Tuning a minibinder against a chalcone isomerase family protein

Our target was a chalcone isomerase family protein from a Xanthomonadales bacterium, possibly a single domain of it.

Target sequence: MTRLLLLLTIGSFVPQLEAKLPKTVYVNDKEMKLCTEHTIRYALLVKIAYVGLYKPACDMNQNILEIPEKLIRFNYQVDVKASVFQELAVKYFKKNIDEELYQLYSDELKQFNKSYVDISANDSYDLFHENGKKLSLYKNKKLLGYTEWPDFAANYFKIWFGKTPAVKNLKETFSEV

Starting binder, 64 residues: SKEEKEKKILKALLEAVKGGNKEKVEELFSALKEVVNDDDDDDDDGDLLMLAIVYYNAIKAVNQ

Computed backbone of the complex, before any changes:
Amino acid sequence: MTRLLLLLTIGSFVPQLEAKLPKTVYVNDKEMKLCTEHTIRYALLVKIAYVGLYKPACDMNQNILEIPEKLIRFNYQVDVKASVFQELAVKYFKKNIDEELYQLYSDELKQFNKSYVDISANDSYDLFHENGKKLSLYKNKKLLGYTEWPDFAANYFKIWFGKTPAVKNLKETFSEV
Amino acid sequence: SKEEKEKKILKALLEAVKGGNKEKVEELFSALKEVVNDDDDDDDDGDLLMLAIVYYNAIKAVNQ
Repeated sequence: MTRLLLLLTIGSFVPQLEAKLPKTVYVNDKEMKLCTEHTIRYALLVKIAYVGLYKPACDMNQNILEIPEKLIRFNYQVDVKASVFQELAVKYFKKNIDEELYQLYSDELKQFNKSYVDISANDSYDLFHENGKKLSLYKNKKLLGYTEWPDFAANYFKIWFGKTPAVKNLKETFSEV
Repeated sequence: SKEEKEKKILKALLEAVKGGNKEKVEELFSALKEVVNDDDDDDDDGDLLMLAIVYYNAIKAVNQ
């Protein structure tokens, strides 16, 4: 008279756990909604990253450089060394900013770039432009660094959305969002 | 064209990675880098950075 109890371990399945580009993200107690997305590919063959633009609301198309409250998520599908992000940032910031302004911002750019670390496949970077004043870099929702220089923070997005963008097709998709 | 050469070399590079052929990966990467660098217009910095990413991952894959 011994009942064998089979303990079925039913793990809770939560389908929104670690989605590549979740429909909603929370940052500094602010709800941000996925409004636009793009996939970066090399030579149309190699998937590099999923990119999402997040805003408090998706109800207006705007010039992305003029949006003061936005978060851009890069969900990488390949491994990327920190030096690649740093090199990209310097090269494309310089190409999109007048030489005199570049010299003004160059120390802040160097300091902010120290926050980049190596990325493994399925890691995400978030660039959060907050209230037109602050730019923060997160890796997988953990703060790596920030700047509180409003003009530098706004100009940093010219790397991707200026006249000489780092990823042309990303700018084309995100130019009015 | 440059885009046709790049795509052809990249496809061969991806096949060499699948086959674990490190020597072929290095050879094809050198050829791909030459095609990217050999254009007379200098707006290719983004492509060179993406190529560096692809190379890094290709080498890791064949060494694994």

The site combined a greasy stretch of strand and loop, from Tyr42 to Ile48, a loop from Val78 to Lys81, and a helix bearing Glu87, Leu88, Lys91, Tyr92 and Lys95. The binder met it with its first and third helices. Every structure and every effect on binding here was inferred by computation, and none was measured. Each mutant was compared with the parent sequence, meaning the best design up to that point.

1. With p.Leu10Phe + p.Asp45Ser + p.Leu51Val + p.Ile53Met, predicted affinity fell sharply. The binder's Ser45 hydrogen-bonded to target Lys91 but gave up the aspartate's salt bridge to Lys95 and its contact with Tyr92. Met53 traded target Val84 for Ile48, Phe10 added Ala43, and Val51 stayed on Tyr42. The lost charge pair may have mattered, but no edit was isolated.

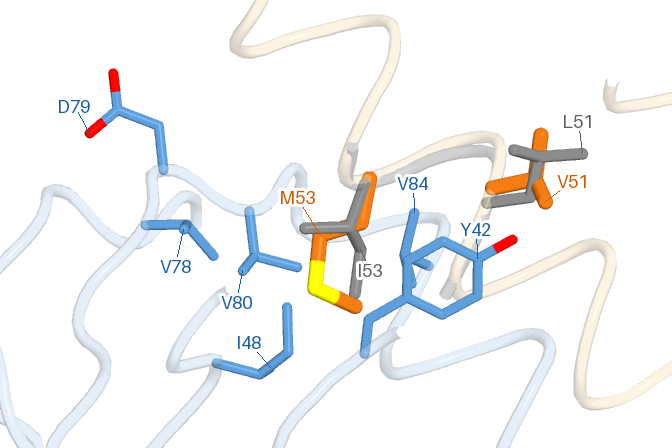
Edits p.Ile53Met + p.Leu51Val near target Tyr42, Ile48, Val78, Val80 and Val84, with old side chains gray, new ones orange and target residues blue. Only one of the repeated predictions is pictured each time, with dashes for its possible hydrogen bonds; only those that persist from model to model count as bonds in the text.

2. The mutant p.Leu51Phe ranked lower. In the binder's third helix, leucine had rested against target Tyr42, whereas phenylalanine hardly reached it. Both are hydrophobic, so shape was the likelier problem.

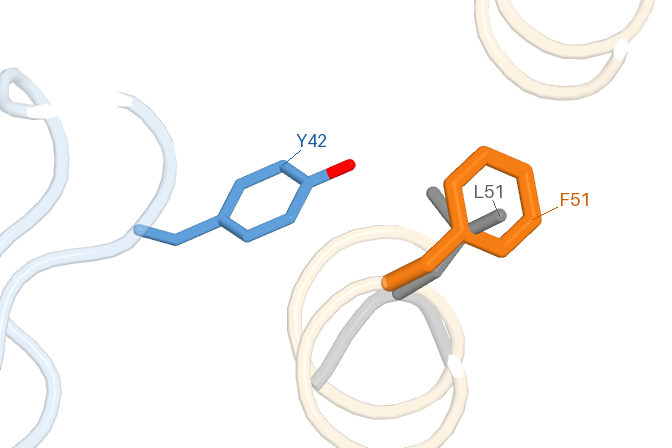
Edit p.Leu51Phe beside target Tyr42.

3. The pair p.Leu51Trp + p.Tyr56Lys was predicted to destabilize the complex. The binder's Trp51 kept contact with target Tyr42, but Lys56 only grazed Lys81, where tyrosine had lain against both Asp79 and Lys81. The first helix also gained target Ala43 while losing contacts with Leu45 and Val46. Either edit could have been responsible.

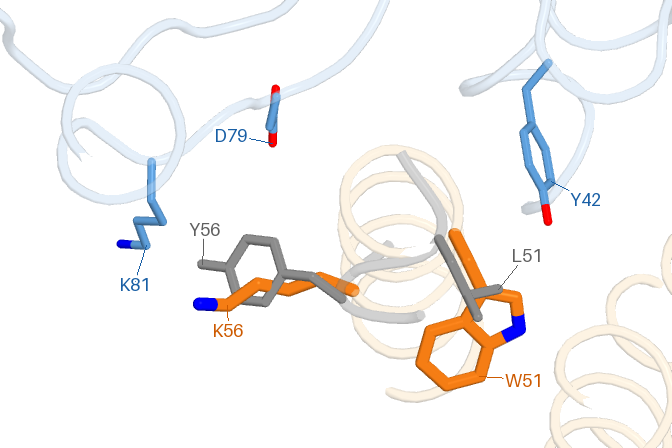
Edits p.Tyr56Lys + p.Leu51Trp with target Tyr42, Asp79 and Lys81.

4. With p.Glu6Leu, predicted affinity was essentially unchanged. This first-helix glutamate had only brushed target Tyr42, and leucine settled against Ala43. The binder's Glu3 picked up target Leu44 while its Lys11 left Leu45, so gains and losses may have cancelled.

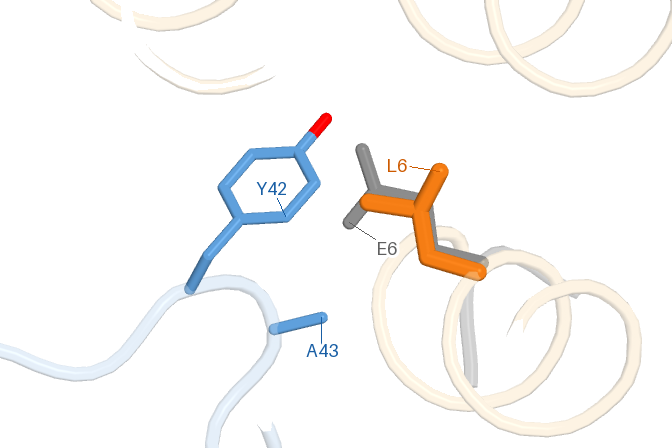
Edit p.Glu6Leu near target Tyr42 and Ala43, with the old binder laid onto the new pose.

5. The edit p.Gly46Ile was predicted to stabilize the complex. Early in the binder's third helix, glycine had offered just a backbone hydrogen bond to target Tyr92. Isoleucine kept that bond and added a nonpolar side chain against the tyrosine, which probably outweighed the binder's Met50 losing target Val167. This mutant became the parent sequence.

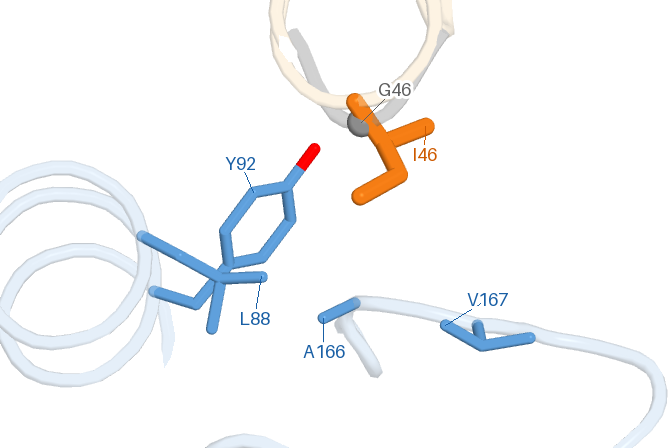
Edit p.Gly46Ile with target Leu88, Tyr92, Ala166 and Val167.

6. By the model, p.Asp42Asn + p.Asp47Glu + p.Leu49Val + p.Tyr56Trp was less likely to bind. The binder's loop position 42 stayed clear of the target, and position 47 still only skimmed Tyr42. Trp56 added target Val80, but the smaller Val49 lost Glu87, and the binder's Asp45 left Tyr92. The contacts singled out no culprit.

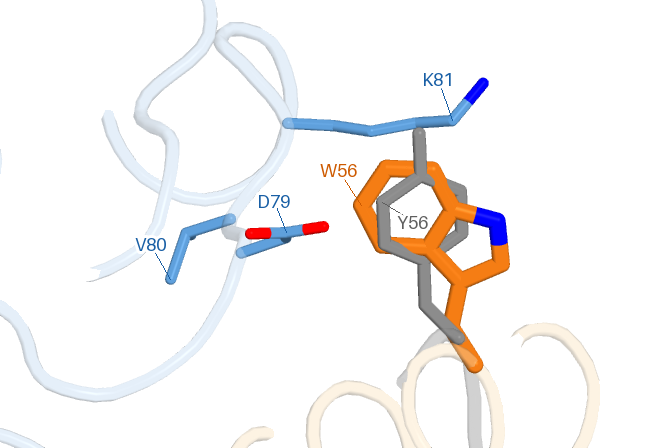
Edit p.Tyr56Trp with target Asp79, Val80 and Lys81.

7. Predicted affinity rose with p.Leu13Met + p.Ala52Arg. Neither original residue had held a steady target contact, and Met13 made none either. From the third helix, the long, positive Arg52 formed a salt bridge with target Glu87 and a hydrogen bond with Ser83, while the binder's Leu49 let go of Glu87. Arginine was the plausible contributor, though it was not tested alone. Both edits were carried forward.

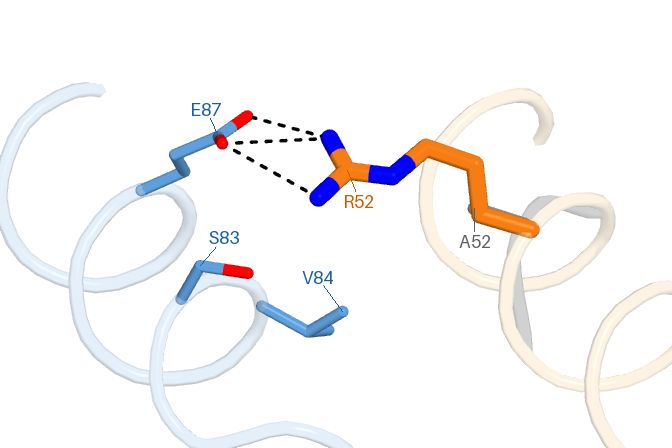
Edit p.Ala52Arg with target Ser83, Val84 and Glu87.

8. The mutant p.Leu49Trp + p.Asn57Trp ranked far lower. The binder's Trp49 touched target Val84 and Leu88, just as leucine had. Asn57, however, had nestled against target Val78 and Asp79 and hydrogen-bonded to the Asp79 backbone; tryptophan lost that bond and scarcely met Val78. Suspicion therefore fell on position 57.

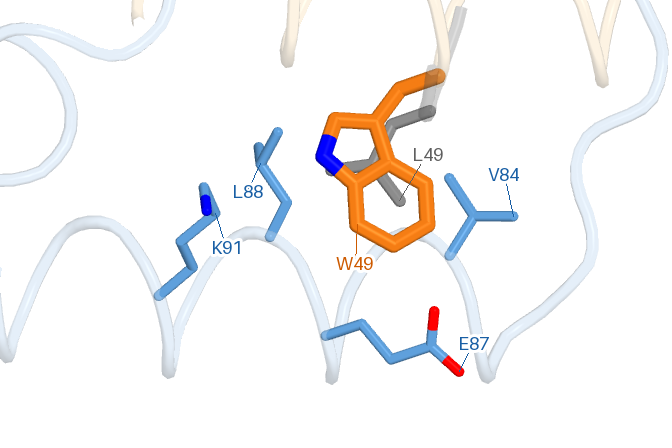
Edit p.Leu49Trp with target Val84, Glu87, Leu88 and Lys91.

9. For p.Ser30Lys + p.Leu49Phe, the ranking held about level. Position 30, in the binder's second helix, had no lasting target contact either way. Phe49 kept target Leu88 and exchanged Val84 for Glu87 and Lys91, suggesting room for a ring there. The parent sequence stayed.

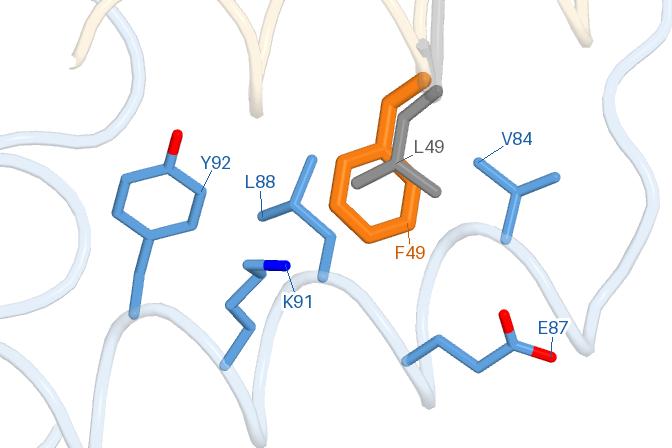
Edit p.Leu49Phe with target Val84, Glu87, Leu88, Lys91 and Tyr92.

10. With p.Leu49Ile + p.Arg52Tyr, predicted affinity barely moved. The binder's Ile49 lost target Leu88 and only grazed Val84, and Tyr52 kept neither of arginine's polar links. The contacts did not explain so mild a result, which cautioned against treating the Glu87 salt bridge as essential. Neither edit was kept.

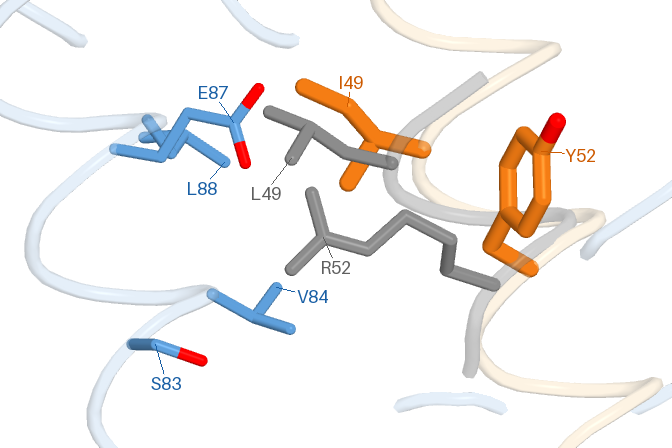
Edits p.Leu49Ile + p.Arg52Tyr with target Ser83, Val84, Glu87 and Leu88.

11. By the model, p.Lys11Arg was about as likely to bind as the parent sequence. Both first-helix side chains leaned on target Leu45, presumably through their similar hydrocarbon stems. Lysine was retained.

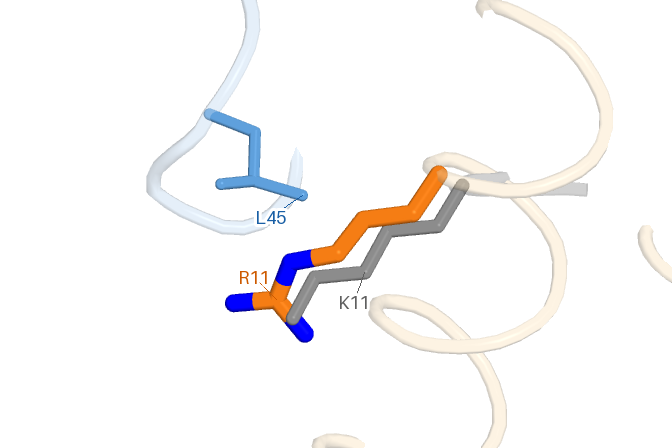
Edit p.Lys11Arg beside target Leu45.

12. The pair p.Asp45Glu + p.Ile53Gly was predicted to destabilize the complex severely, and no reliable pose emerged. The binder's Asp45 had touched target Lys91 and Tyr92 and paired with Lys95, while Ile53 had sat against Val78, Val80 and Val84. Glutamate preserves the charge, but glycine removes the side chain and tends to weaken helices, making it the likelier cause.

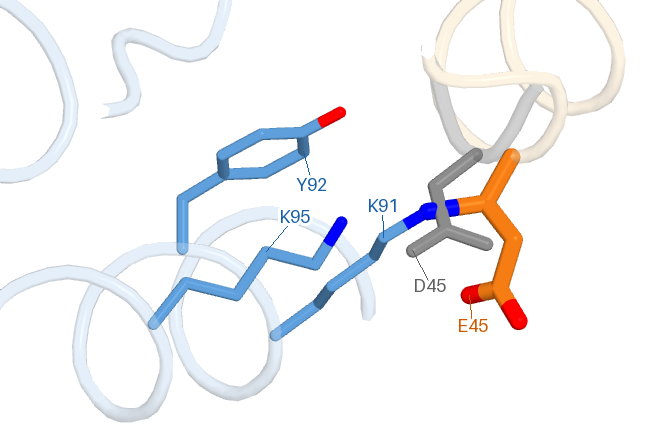
Edit p.Asp45Glu with target Lys91, Tyr92 and Lys95.

13. The mutant p.Glu3Ile + p.Glu6Leu + p.Asp47Asn + p.Met50Leu ranked higher. In the binder's first helix, Ile3 and Leu6 met target Leu44 and Ala43, where the glutamates had made little or no contact. In the third, Asn47 lay against and hydrogen-bonded to target Tyr42, which aspartate had only brushed, and Leu50 kept Tyr42 while adding Ile48. Leu6 alone had been neutral earlier, and the credit could not be divided. All four edits entered the parent sequence.

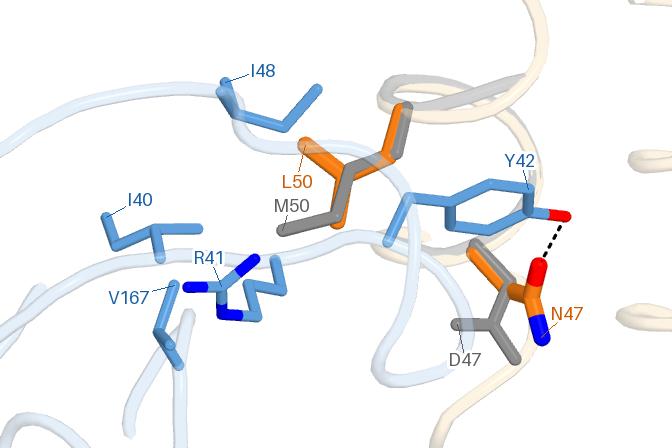
Edits p.Met50Leu + p.Asp47Asn with target Ile40, Arg41, Tyr42, Ile48 and Val167.

14. With p.Asn57Tyr, predicted affinity dropped steeply, and the binder could not be placed with confidence. This single edit removed the amide that had fitted against target Val78 and bonded to the Asp79 backbone. Together with the earlier tryptophan, it suggested that this spot needed a compact polar group rather than a ring.

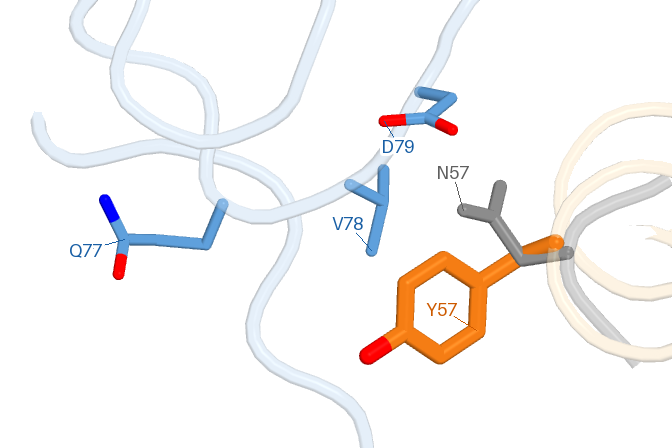
Edit p.Asn57Tyr with target Gln77, Val78 and Asp79.

15. The pair p.Ile46Trp + p.Asn47Glu left the ranking about where it was. The binder's Trp46 kept isoleucine's contacts with target Tyr92 and Ala166 and added Leu88 and Val167, while Glu47 preserved the hydrogen bond to Tyr42. The binder's Val54, however, lost target Tyr42 and Val46, perhaps offsetting those gains. The parent sequence stood.

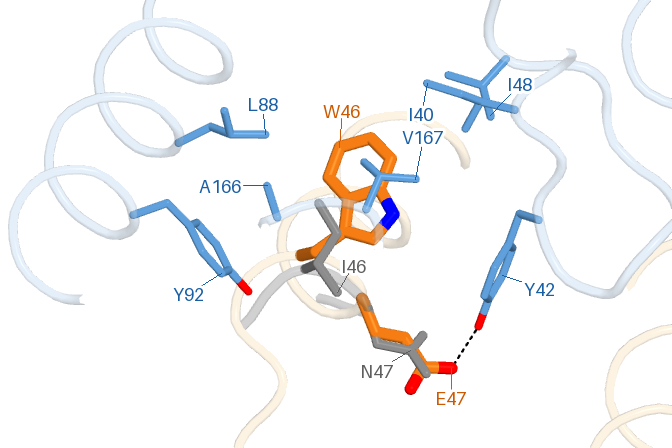
Edits p.Ile46Trp + p.Asn47Glu with target Ile40, Tyr42, Ile48, Leu88, Tyr92, Ala166 and Val167.

The best design overall was mutant 13, which ranked far higher than the start and had a confidently predicted interface. It carried p.Glu3Ile + p.Glu6Leu + p.Leu13Met + p.Gly46Ile + p.Asp47Asn + p.Met50Leu + p.Ala52Arg.

Final sequence: SKIEKLKKILKAMLEAVKGGNKEKVEELFSALKEVVNDDDDDDDDINLLLLRIVYYNAIKAVNQ

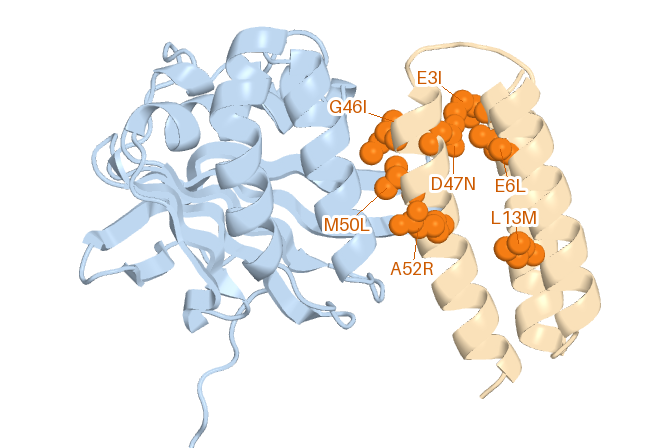
The final complex, with the target pale blue, the binder pale orange and side chains that differ from the start as orange spheres.

So what did this target want? The predictions favored a hydrophobic center: binder Leu50, Leu51 and Val54 around target Tyr42, Ile53 against the valines, and a sizable nonpolar residue at binder position 46 against Tyr92. Along the first helix, Ile3, Leu6, Leu10 and Lys11 covered the target's greasy stretch.

Around that center, the predictions favored matched polar groups, most clearly binder Asn57 at the target's Asp79 backbone, along with a hydrogen-bonding residue at binder position 47 for Tyr42. Binder Asp45 paired with target Lys91 and Lys95, Asp43 with Lys168, Lys60 with Asp79, and Arg52 with Glu87, though that last pair appeared dispensable.

The predictions argued against large rings at binder position 57 and phenylalanine at 51 and, less certainly because other edits came along, against replacing Ile53 or Asp45. Extra bulk or extra contact alone did not reliably raise predicted affinity.